# Building a nanobody against a bacterial glycosyltransferase, one mutation at a time

The target is a glycosyltransferase family 2 protein from *Citrobacter freundii*, or possibly one domain of it. Enzymes of this family transfer sugars from activated donors onto acceptor molecules.

Target sequence: MVNTSGYLLSIIIPTYNNAELITATLASIHQSITDDVEVIIVNDGSTDLTEERINAFYREKDCHNVKYISQKNQGVAITRNVGLTHATGKYIGFVDSDDIVCADYFTILLPKLRG

The binder is a nanobody, a single antibody domain that reaches its target with three loops (CDR1, CDR2 and CDR3) and, here, a good deal of its framework.

Starting nanobody: QVQLQESGGGLVQAGGSLRLSCAASGNTISGYLVGWYRQAPGKEREFVAGIVGGSTYYADSVKGRFTISRDNAKNTVYLQMNSLKPEDTAVYYCAAYDYAPMYHYWGQGTQVTVSS

This is the structural model for those sequences.
């Protein structure tokens, strides 16, 4: 579904050369995610299998709330800013591409953002 | 707390130019990432241009035609839109990202309509 009413939260995942862990990170994020959250993945010109692993993760999923941006390597500061510029959520969160969030991450977080 | 007010929208013929303004009140936005976004009917809001510090960022669809700039003395961010096309028709929103509490402040939007 196209979200025309806006997102509550944007999760930005800057990534570079993390093929080993990116699938686990994405799985952990998507375990409790809801439609009022968008995910923005910014691939900073990875030279390993990172892009292939991201594409494989989403290949069989119907995810309208995910944005993928690929760029030439420019470093983490620029990569985070690119993610921020593409974010349309009220609140912003960053998750490193090698982090595993808890299974109920959004179940706990989203009510706190709603007030 | 920051309040944002867009202005400068309107009706313009294809090939024309407009300058949008995003005036901030309540706090200075000089340290913020400020962006312009647009939303056409039935579509999601999309990134147009952003500025933080001395760095600028543009969507591919507007590169070379749009220029974002900042006037810290006026607490205002501008979007100069040149060579406008009918597909640029949208409501344009300004947003400022506050690093603490990691929050977007949004304006109310200004309509831009480009006629052929």
């Amino acid at each position: 579904m196209v979200n025309t009413s806006g997102y509550l939260l944007s999760i930005i995942i800057p990534t570079y050369n993390n093929a080993e862990l990116i699938t686990a990170t994405l799985a952990s994020i998507h375990q409790s995610i809801t439609d009022d959250v968008e995910v923005i993945i910014v691939n900073d010109g990875s030279t390993d299998l990172t892009e292939e692993r991201i594409n494989a993760f989403y290949r069989e999923k119907d995810c309208h709330n995910v944005k993928y941006i690929s760029q030439k390597n420019q470093g983490v500061a620029i990569t985070r800013n690119v993610g921020l510029t593409h974010a349309t959520g009220k609140y912003i969160g960053f998750v490193d591409s090698d982090d595993i969030v808890c299974a109920d991450y959004f179940t706990i977080l989203l009510p706190k953002l709603r007030g | 707390q920051v309040q944002l007010q867009e202005s400068g929208g309107g009706l313009v013929q294809a090939g024309g130019s407009l300058r949008l303004s995003c005036a901030a009140s309540g706090n200075t936005i000089s340290g913020y990432l400020v962006g312009w976004y647009r939303q056409a009917p039935g579509k999601e809001r999309e990134f147009v241009a952003g500025i933080v510090g001395g760095s600028t960022y543009y969507a591919d669809s507007v590169k070379g035609r749009f220029t974002i700039s900042r006037d810290n003395a006026k607490n205002t961010v501008y979007l100069q839109m040149n060579s406008l096309k009918p597909e640029d028709t949208a409501v344009y929103y300004c947003a400022a990202y506050d690093y603490a509490p990691m929050y977007h402040y949004w304006g109310q939007g200004t309509q831009v309509t480009v006629s052929s």

Residues are numbered straight along each chain. The site on the target combines a helix (I78, N81, V82, L84, T85, H86), the loop after it (A87, T88, G89, K90) and a strand (Y91, I92, F94), with the N-terminal stretch around V2, N3, T4 and Y7 at one edge. In the starting model, the binder's L33, Y57, Y97 and Y99 cover the helix, while M102, Y103 and H104 run along the loop and strand. The framework holds the rest, with E44 and Q39 on the N-terminal stretch and Y37, F47 and W106 around T85, H86 and T88.

Everything here, structures and outcomes alike, is computed; no experiment has checked any of it.

Each design below changes the running best, which at first is the starting nanobody.

## 1. H104R

I'd call H104R, a CDR3 mutation, a clear loser for binding the target, with predicted binding far worse. The running best stays as it was. H104 sits against the target's A87 and I92, its side chain hydrogen-bonds to the backbone of G89, and its own backbone pairs with that of K90. With arginine, the model no longer settles on a placement it trusts, so there are no new contacts to read. Arginine is larger than histidine and fully charged, but the model doesn't show whether either property is to blame.

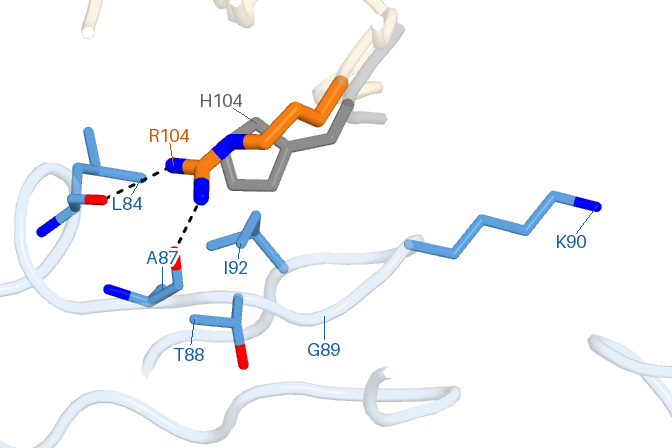
Close-up of H104R, with the old side chain in gray, the new one in orange and target residues including A87, G89, K90 and I92 in blue. Dashes in these pictures mark polar contacts in a single prediction; the text follows the consensus of the predictions, so the two can differ.

## 2. G50L

The G50L substitution in CDR2 sharply reduces predicted affinity for the target, and the running best is unchanged. G50 does little directly, only grazing the target's T85. Leucine leaves the model without a reliable pose. My inference is about size: glycine has no side chain, and leucine puts bulk into a spot that may have no room for it.

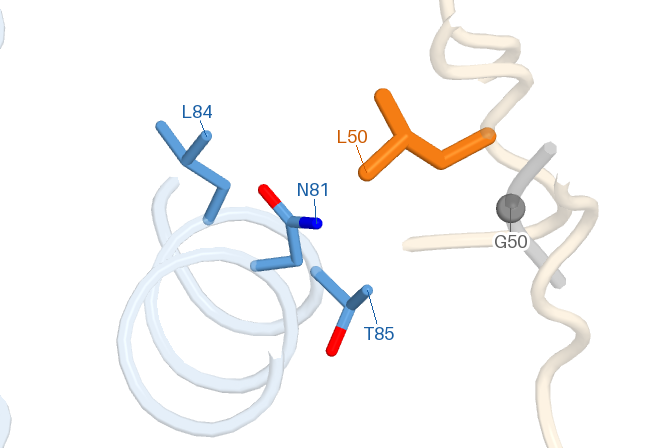
Close-up of G50L near the target's N81, L84 and T85.

## 3. Y99M

Quick pass on Y99M, in CDR3: it seems to hurt predicted binding badly, so the running best carries on without it. Y99 rests on the target's L84. Methionine is hydrophobic too, and might have been expected to suit a leucine, yet the predicted pose falls apart. Perhaps the aromatic ring matters here, though the contacts alone can't confirm it.

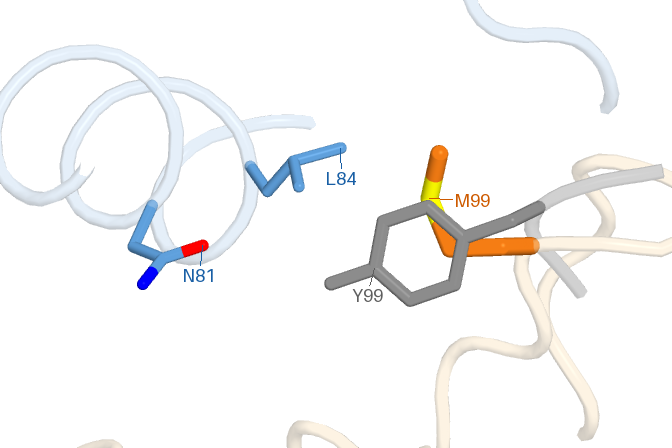
Close-up of Y99M near the target's N81 and L84.

## 4. P101E

Note re P101E, also in CDR3: it improves predicted affinity for the target and becomes the new running best. Neither the old proline nor the new glutamate has a lasting contact with the target. The one visible change is nearby, where the binder's H104 now also packs against the target's K90. A negative charge may suit a surface that carries lysines, K90 among them, but that is a guess, as the contacts don't directly explain the gain.

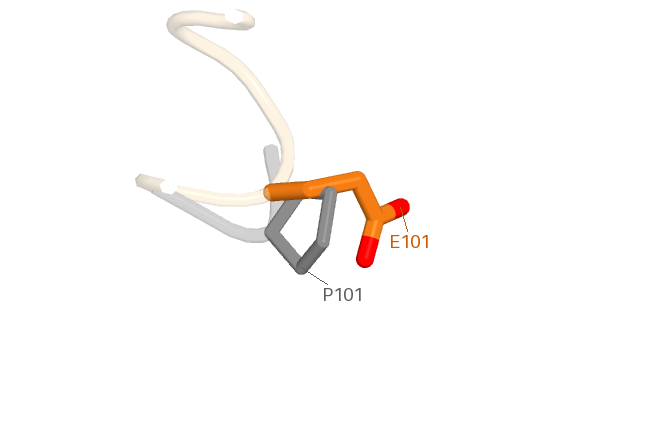
Close-up of P101E, with no target residue close enough to be drawn.

## 5. Y57T

Computed Y57T vs. the running best; the predicted outcome is negative for binding, and the mutation is dropped. Y57, in CDR2, lies over V82 and T85 on the target's helix. Threonine makes no lasting contact there, and H104 loses its packing on K90 as well. The likely reason is size: threonine is too small to cover what the tyrosine ring covered.

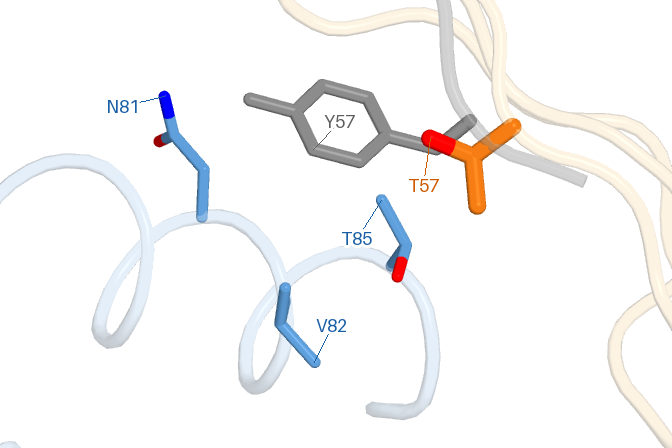
Close-up of Y57T near the target's N81, V82 and T85.

## 6. H104Y

Checked H104Y in silico; it looks like a severe binder downgrade, and the running best stands. This is the position from the first design, now with its extra packing on K90 alongside A87, I92 and the hydrogen bonds to G89 and K90. Tyrosine keeps an aromatic ring but is bulkier than histidine, and the model again finds no placement it trusts. Bulk could be the problem, but without a dependable pose that stays open.

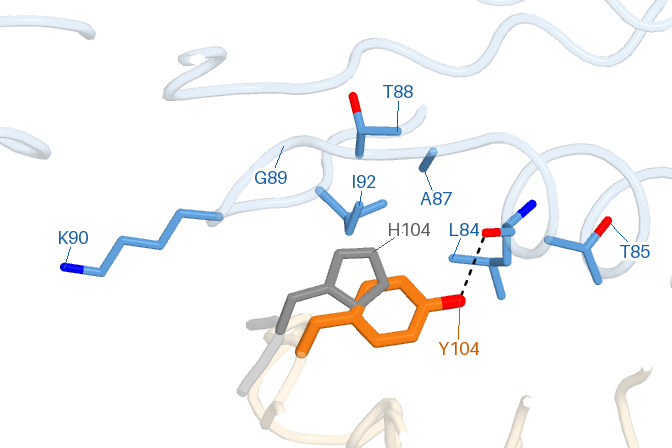
Close-up of H104Y near target residues including A87, G89, K90 and I92.

## 7. M102L

I'd call M102L neutral for binding the target, as far as the prediction goes, and the running best keeps its methionine. The main link from this CDR3 residue is a backbone-to-backbone hydrogen bond with the target's I92, and it survives the mutation. That fits the flat result: the bond doesn't depend on the side chain, and leucine is hydrophobic like methionine.

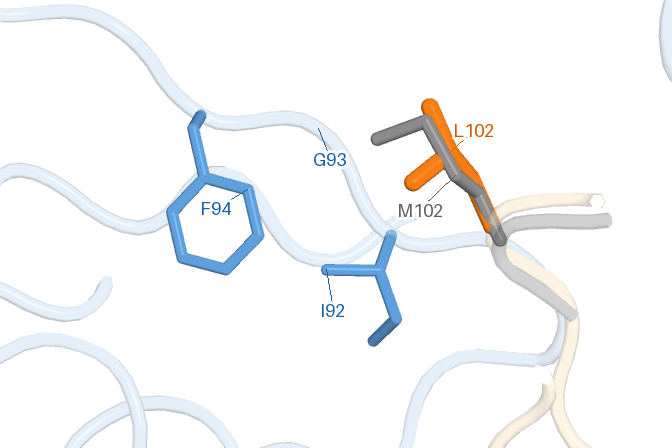
Close-up of M102L near the target's I92, G93 and F94.

## 8. Y97L

The Y97L substitution in CDR3 enhances predicted affinity for the target, and it is carried forward as the new running best. Y97 packs on the target's L84 and I92; L97 keeps only L84. Around it, M102 picks up packing on I92, while L33 loses its packing on N81 and Y99 loses a hydrogen bond to the same residue. That is a mixed ledger, and it doesn't fully account for the gain. A compact hydrophobic side chain facing a leucine is at least a sensible match.

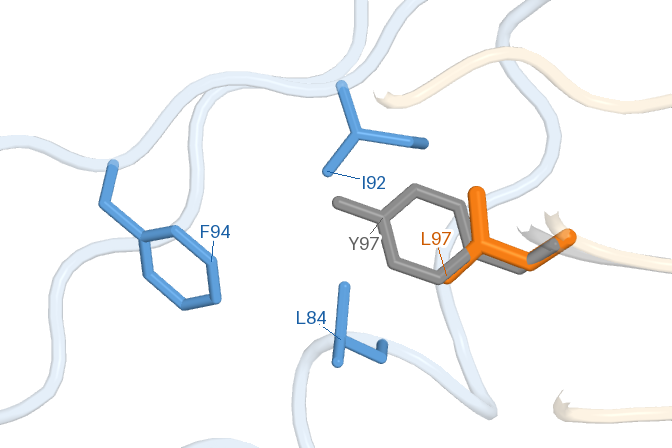
Close-up of Y97L near the target's L84, I92 and F94.

## 9. L97Y and Y103T

Quick pass on L97Y with Y103T: together they seem to hurt predicted binding, so the running best stays put. The first puts tyrosine back at 97, where it packs on the target's L84, I92 and F94 and its side chain hydrogen-bonds to the backbone of I92. At 103, tyrosine packs on K90 and Y91; threonine keeps Y91 and hydrogen-bonds to the backbone of K90. M102 loses its packing on F94. More contacts at 97 don't bring a better prediction, in line with the previous design, but threonine's smaller surface may also contribute. The pair can't be separated.

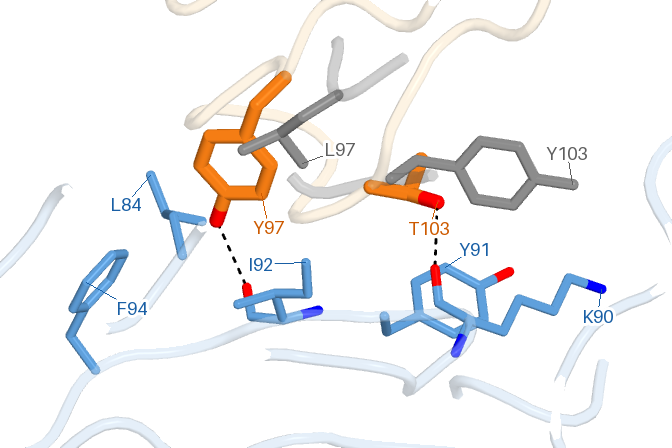
Close-up of L97Y and Y103T near the target's L84, K90, Y91, I92 and F94.

## 10. Y99H and H104K

Note re Y99H plus H104K: the pair improves predicted affinity for the target and becomes the new running best. H99 only skims L84, where Y99 had packed on it. K104 changes more. Its side chain hydrogen-bonds to the backbone of the target's L84 and A87, in place of the earlier bond to G89, while the backbone pairing with K90 and the packing on I92 remain. A long, polar side chain can plausibly reach exposed backbone like this, yet arginine, also long and charged, failed here in an earlier background. The two mutations arrived together, so neither can claim the gain.

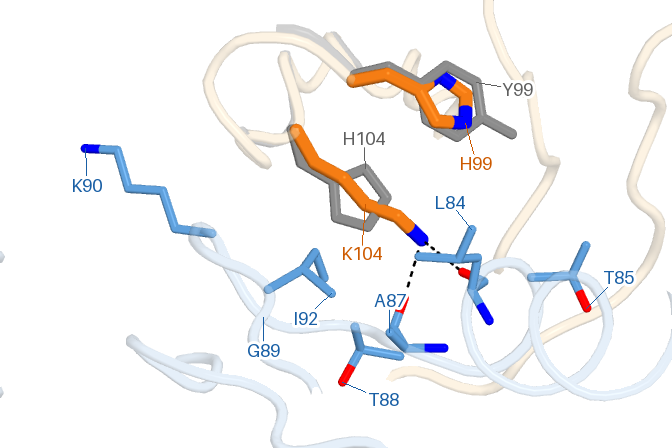
Close-up of H104K and Y99H near target residues including L84, A87, K90 and I92.

## 11. L33V and Y57L

Computed L33V with Y57L vs. the running best; the predicted outcome is negative for binding, and neither is kept. In CDR1, V33 still packs on the target's L84 and T85, just as L33 does. In CDR2, L57 holds on to V82 and T85 but loses N81. The visible loss is therefore at 57, where leucine lacks tyrosine's polar, aromatic ring. Valine's smaller size could matter too, and this design doesn't divide the blame.

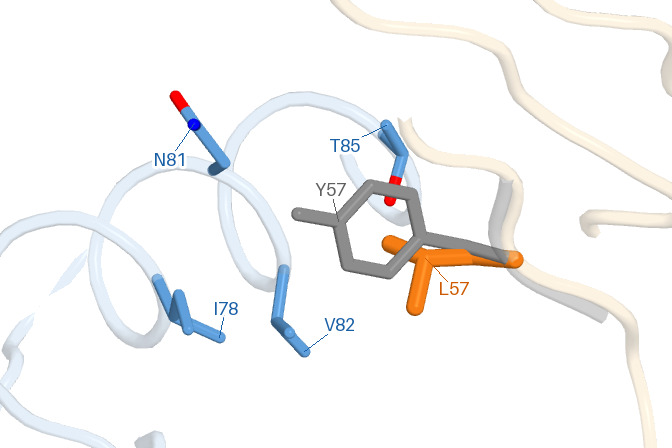
Close-up of Y57L near the target's I78, N81, V82 and T85.

## 12. L33H and M102L

Checked L33H with M102L in silico; the pair looks like a binder downgrade, and the running best holds. H33 keeps L84 but gives up T85. L102 keeps its backbone bond with I92 and its packing there, but loses F94. Y57 lets go of N81, while K104 gains packing on A87. M102L was predicted flat by itself in an earlier background, so suspicion leans towards L33H, which puts a more polar side chain against a leucine. That remains an inference, not a clean test.

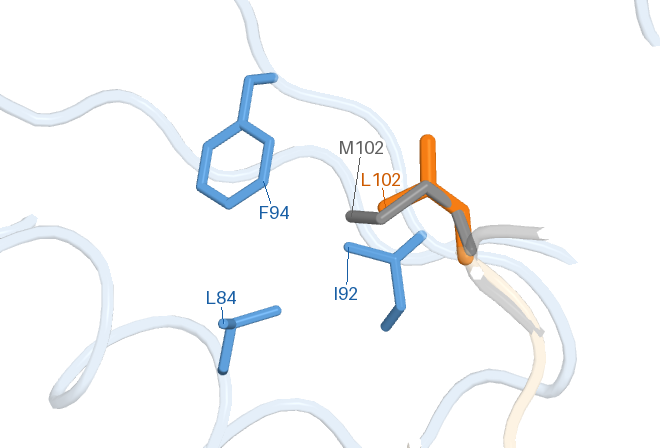
Close-up of M102L near the target's L84, I92 and F94.

## 13. Y57P

I'd call Y57P a loser for binding the target, on the model's prediction, so Y57 stays in the running best. Tyrosine packs on the target's N81, V82 and T85; proline merely brushes T85. The binder's R45 gains packing on T88, which evidently doesn't make up for it. As with threonine, a small side chain probably can't cover this part of the helix.

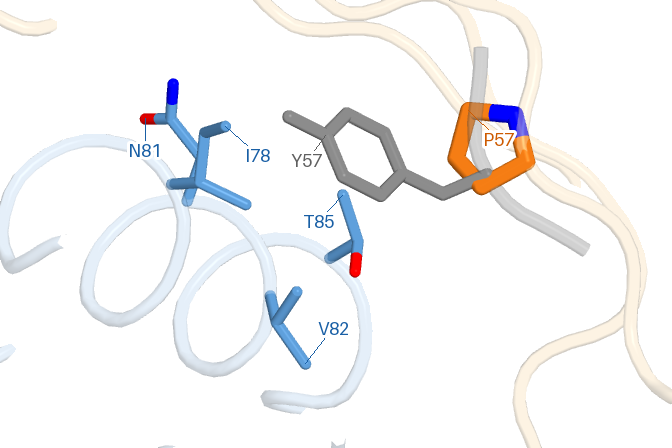
Close-up of Y57P near the target's I78, N81, V82 and T85.

## 14. L97G

The L97G substitution greatly reduces predicted affinity for the target, and the running best is untouched. L97 packs on the target's L84. Glycine has no side chain to put there, and the model loses its confident placement altogether. The likely reason is the missing hydrophobic surface.

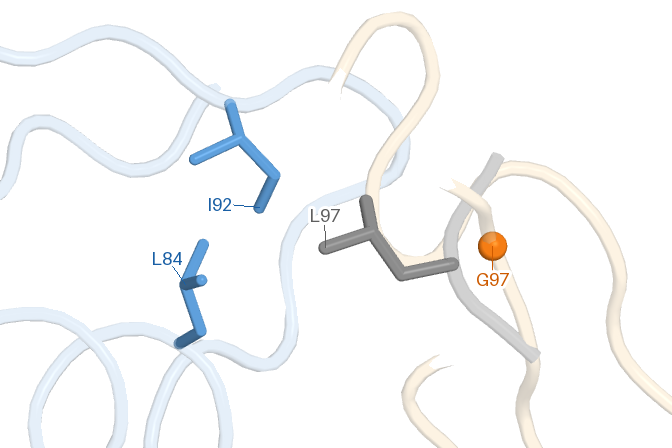
Close-up of L97G, laid onto the earlier design's pose, near the target's L84 and I92.

## 15. L33Y and L97V

Quick pass on L33Y with L97V: the pair seems to hurt predicted binding severely, and both are discarded. L33 packs on L84 and T85, and L97 also packs on L84, so both changes fall around the same target leucine. The model gives no trustworthy pose for either new residue. Tyrosine is larger than leucine and valine smaller, so the fit around L84 may be upset from either side, but which change does the damage is unknown.

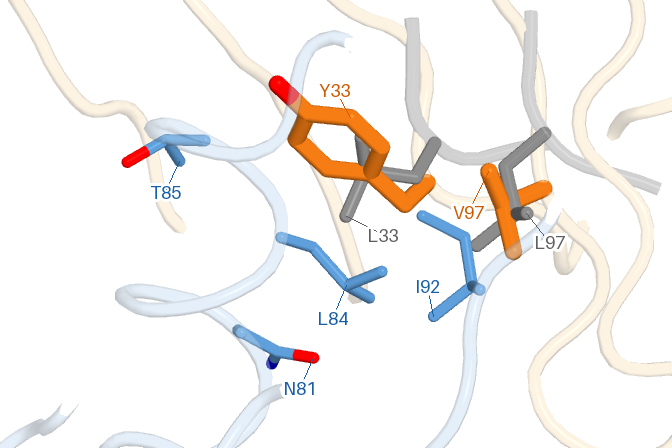
Close-up of L33Y and L97V near the target's N81, L84, T85 and I92.

## 16. L33I

Note re L33I: it weakens predicted affinity for the target, and the running best keeps its leucine. I33 still packs on L84 but loses T85, and Y57 loses its packing on both N81 and T85. Isoleucine is as hydrophobic as leucine and the same size, so the difference probably lies in its shape, which branches closer to the backbone.

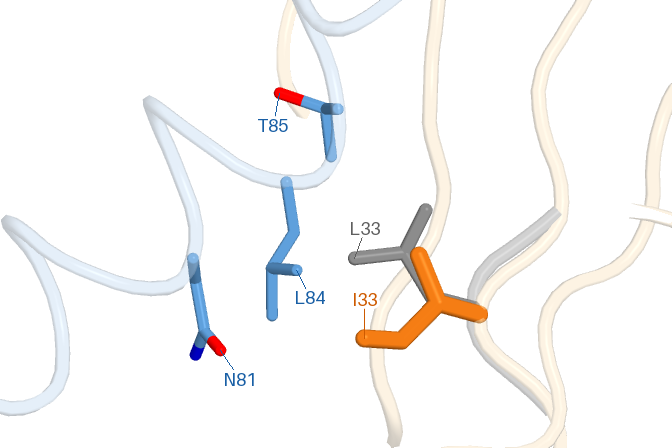
Close-up of L33I near the target's N81, L84 and T85.

## 17. Y103M

Computed Y103M vs. the running best; the predicted outcome is flat for binding, and the running best keeps its tyrosine. Both side chains pack on the target's K90 and Y91. Methionine is long and hydrophobic, which may be enough to cover the same surface without an aromatic ring.

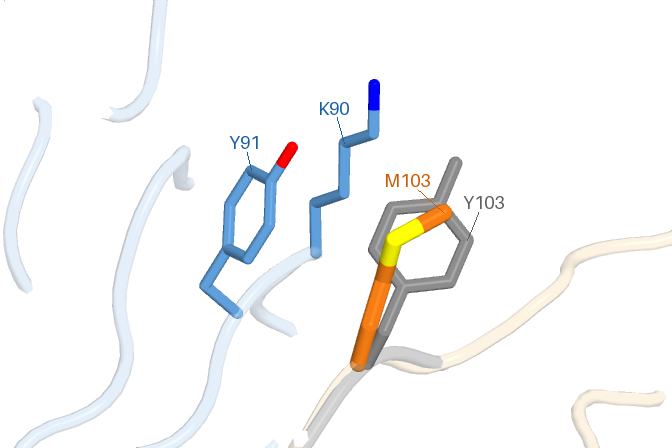
Close-up of Y103M near the target's K90 and Y91.

## The best design

The best design overall is the one that carries P101E, Y97L, Y99H and H104K. Its predicted binding is far better than the starting nanobody's, and the model is confident of its interface.

Best nanobody: QVQLQESGGGLVQAGGSLRLSCAASGNTISGYLVGWYRQAPGKEREFVAGIVGGSTYYADSVKGRFTISRDNAKNTVYLQMNSLKPEDTAVYYCAALDHAEMYKYWGQGTQVTVSS

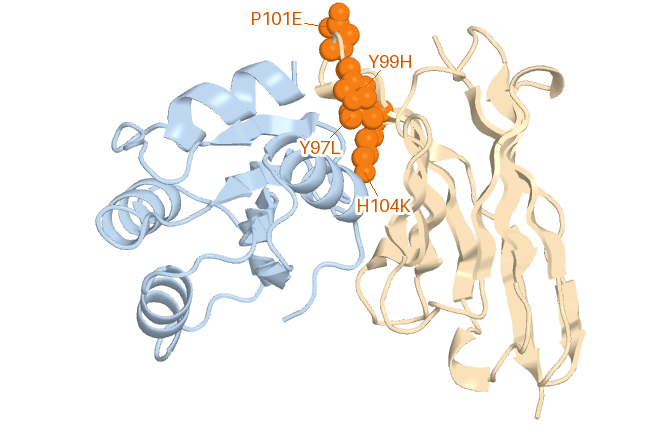
The whole complex, with the target in pale blue, the binder in pale orange and the side chains that differ from the start as orange spheres.

## What this target wants from a binder

The predictions favor a hydrophobic patch around the target's L84, built from leucines at binder positions 33 and 97. At 33, isoleucine alone is predicted to weaken binding, and valine, histidine and tyrosine all appear in losing pairs. At 97, leucine is favored over tyrosine, glycine is very poor, and valine has been seen only in a failed pair.

Position 57 wants its tyrosine, which spans N81, V82 and T85. Threonine and proline each lose ground there, and leucine does so alongside a second change. Position 50 is best left as glycine, since leucine is predicted to be very damaging.

Along the loop and strand, position 104 is the most exacting. Lysine, which reaches the backbone of L84 and A87, belongs to the best design, while arginine and tyrosine fail badly in earlier backgrounds. Lysine's own share is uncertain, because it came with Y99H; at 99, methionine is one to avoid. Positions 102 and 103 are more forgiving: leucine at 102 and methionine at 103 are each predicted neutral alone, so a hydrophobic side chain seems to be enough. Glutamate at 101 is favored, though it touches nothing on the target.

The framework contacts, notably E44 on V2, N3 and Y7, persist from the starting model to the best one. They were never varied, so keeping them is the cautious choice rather than a tested lesson.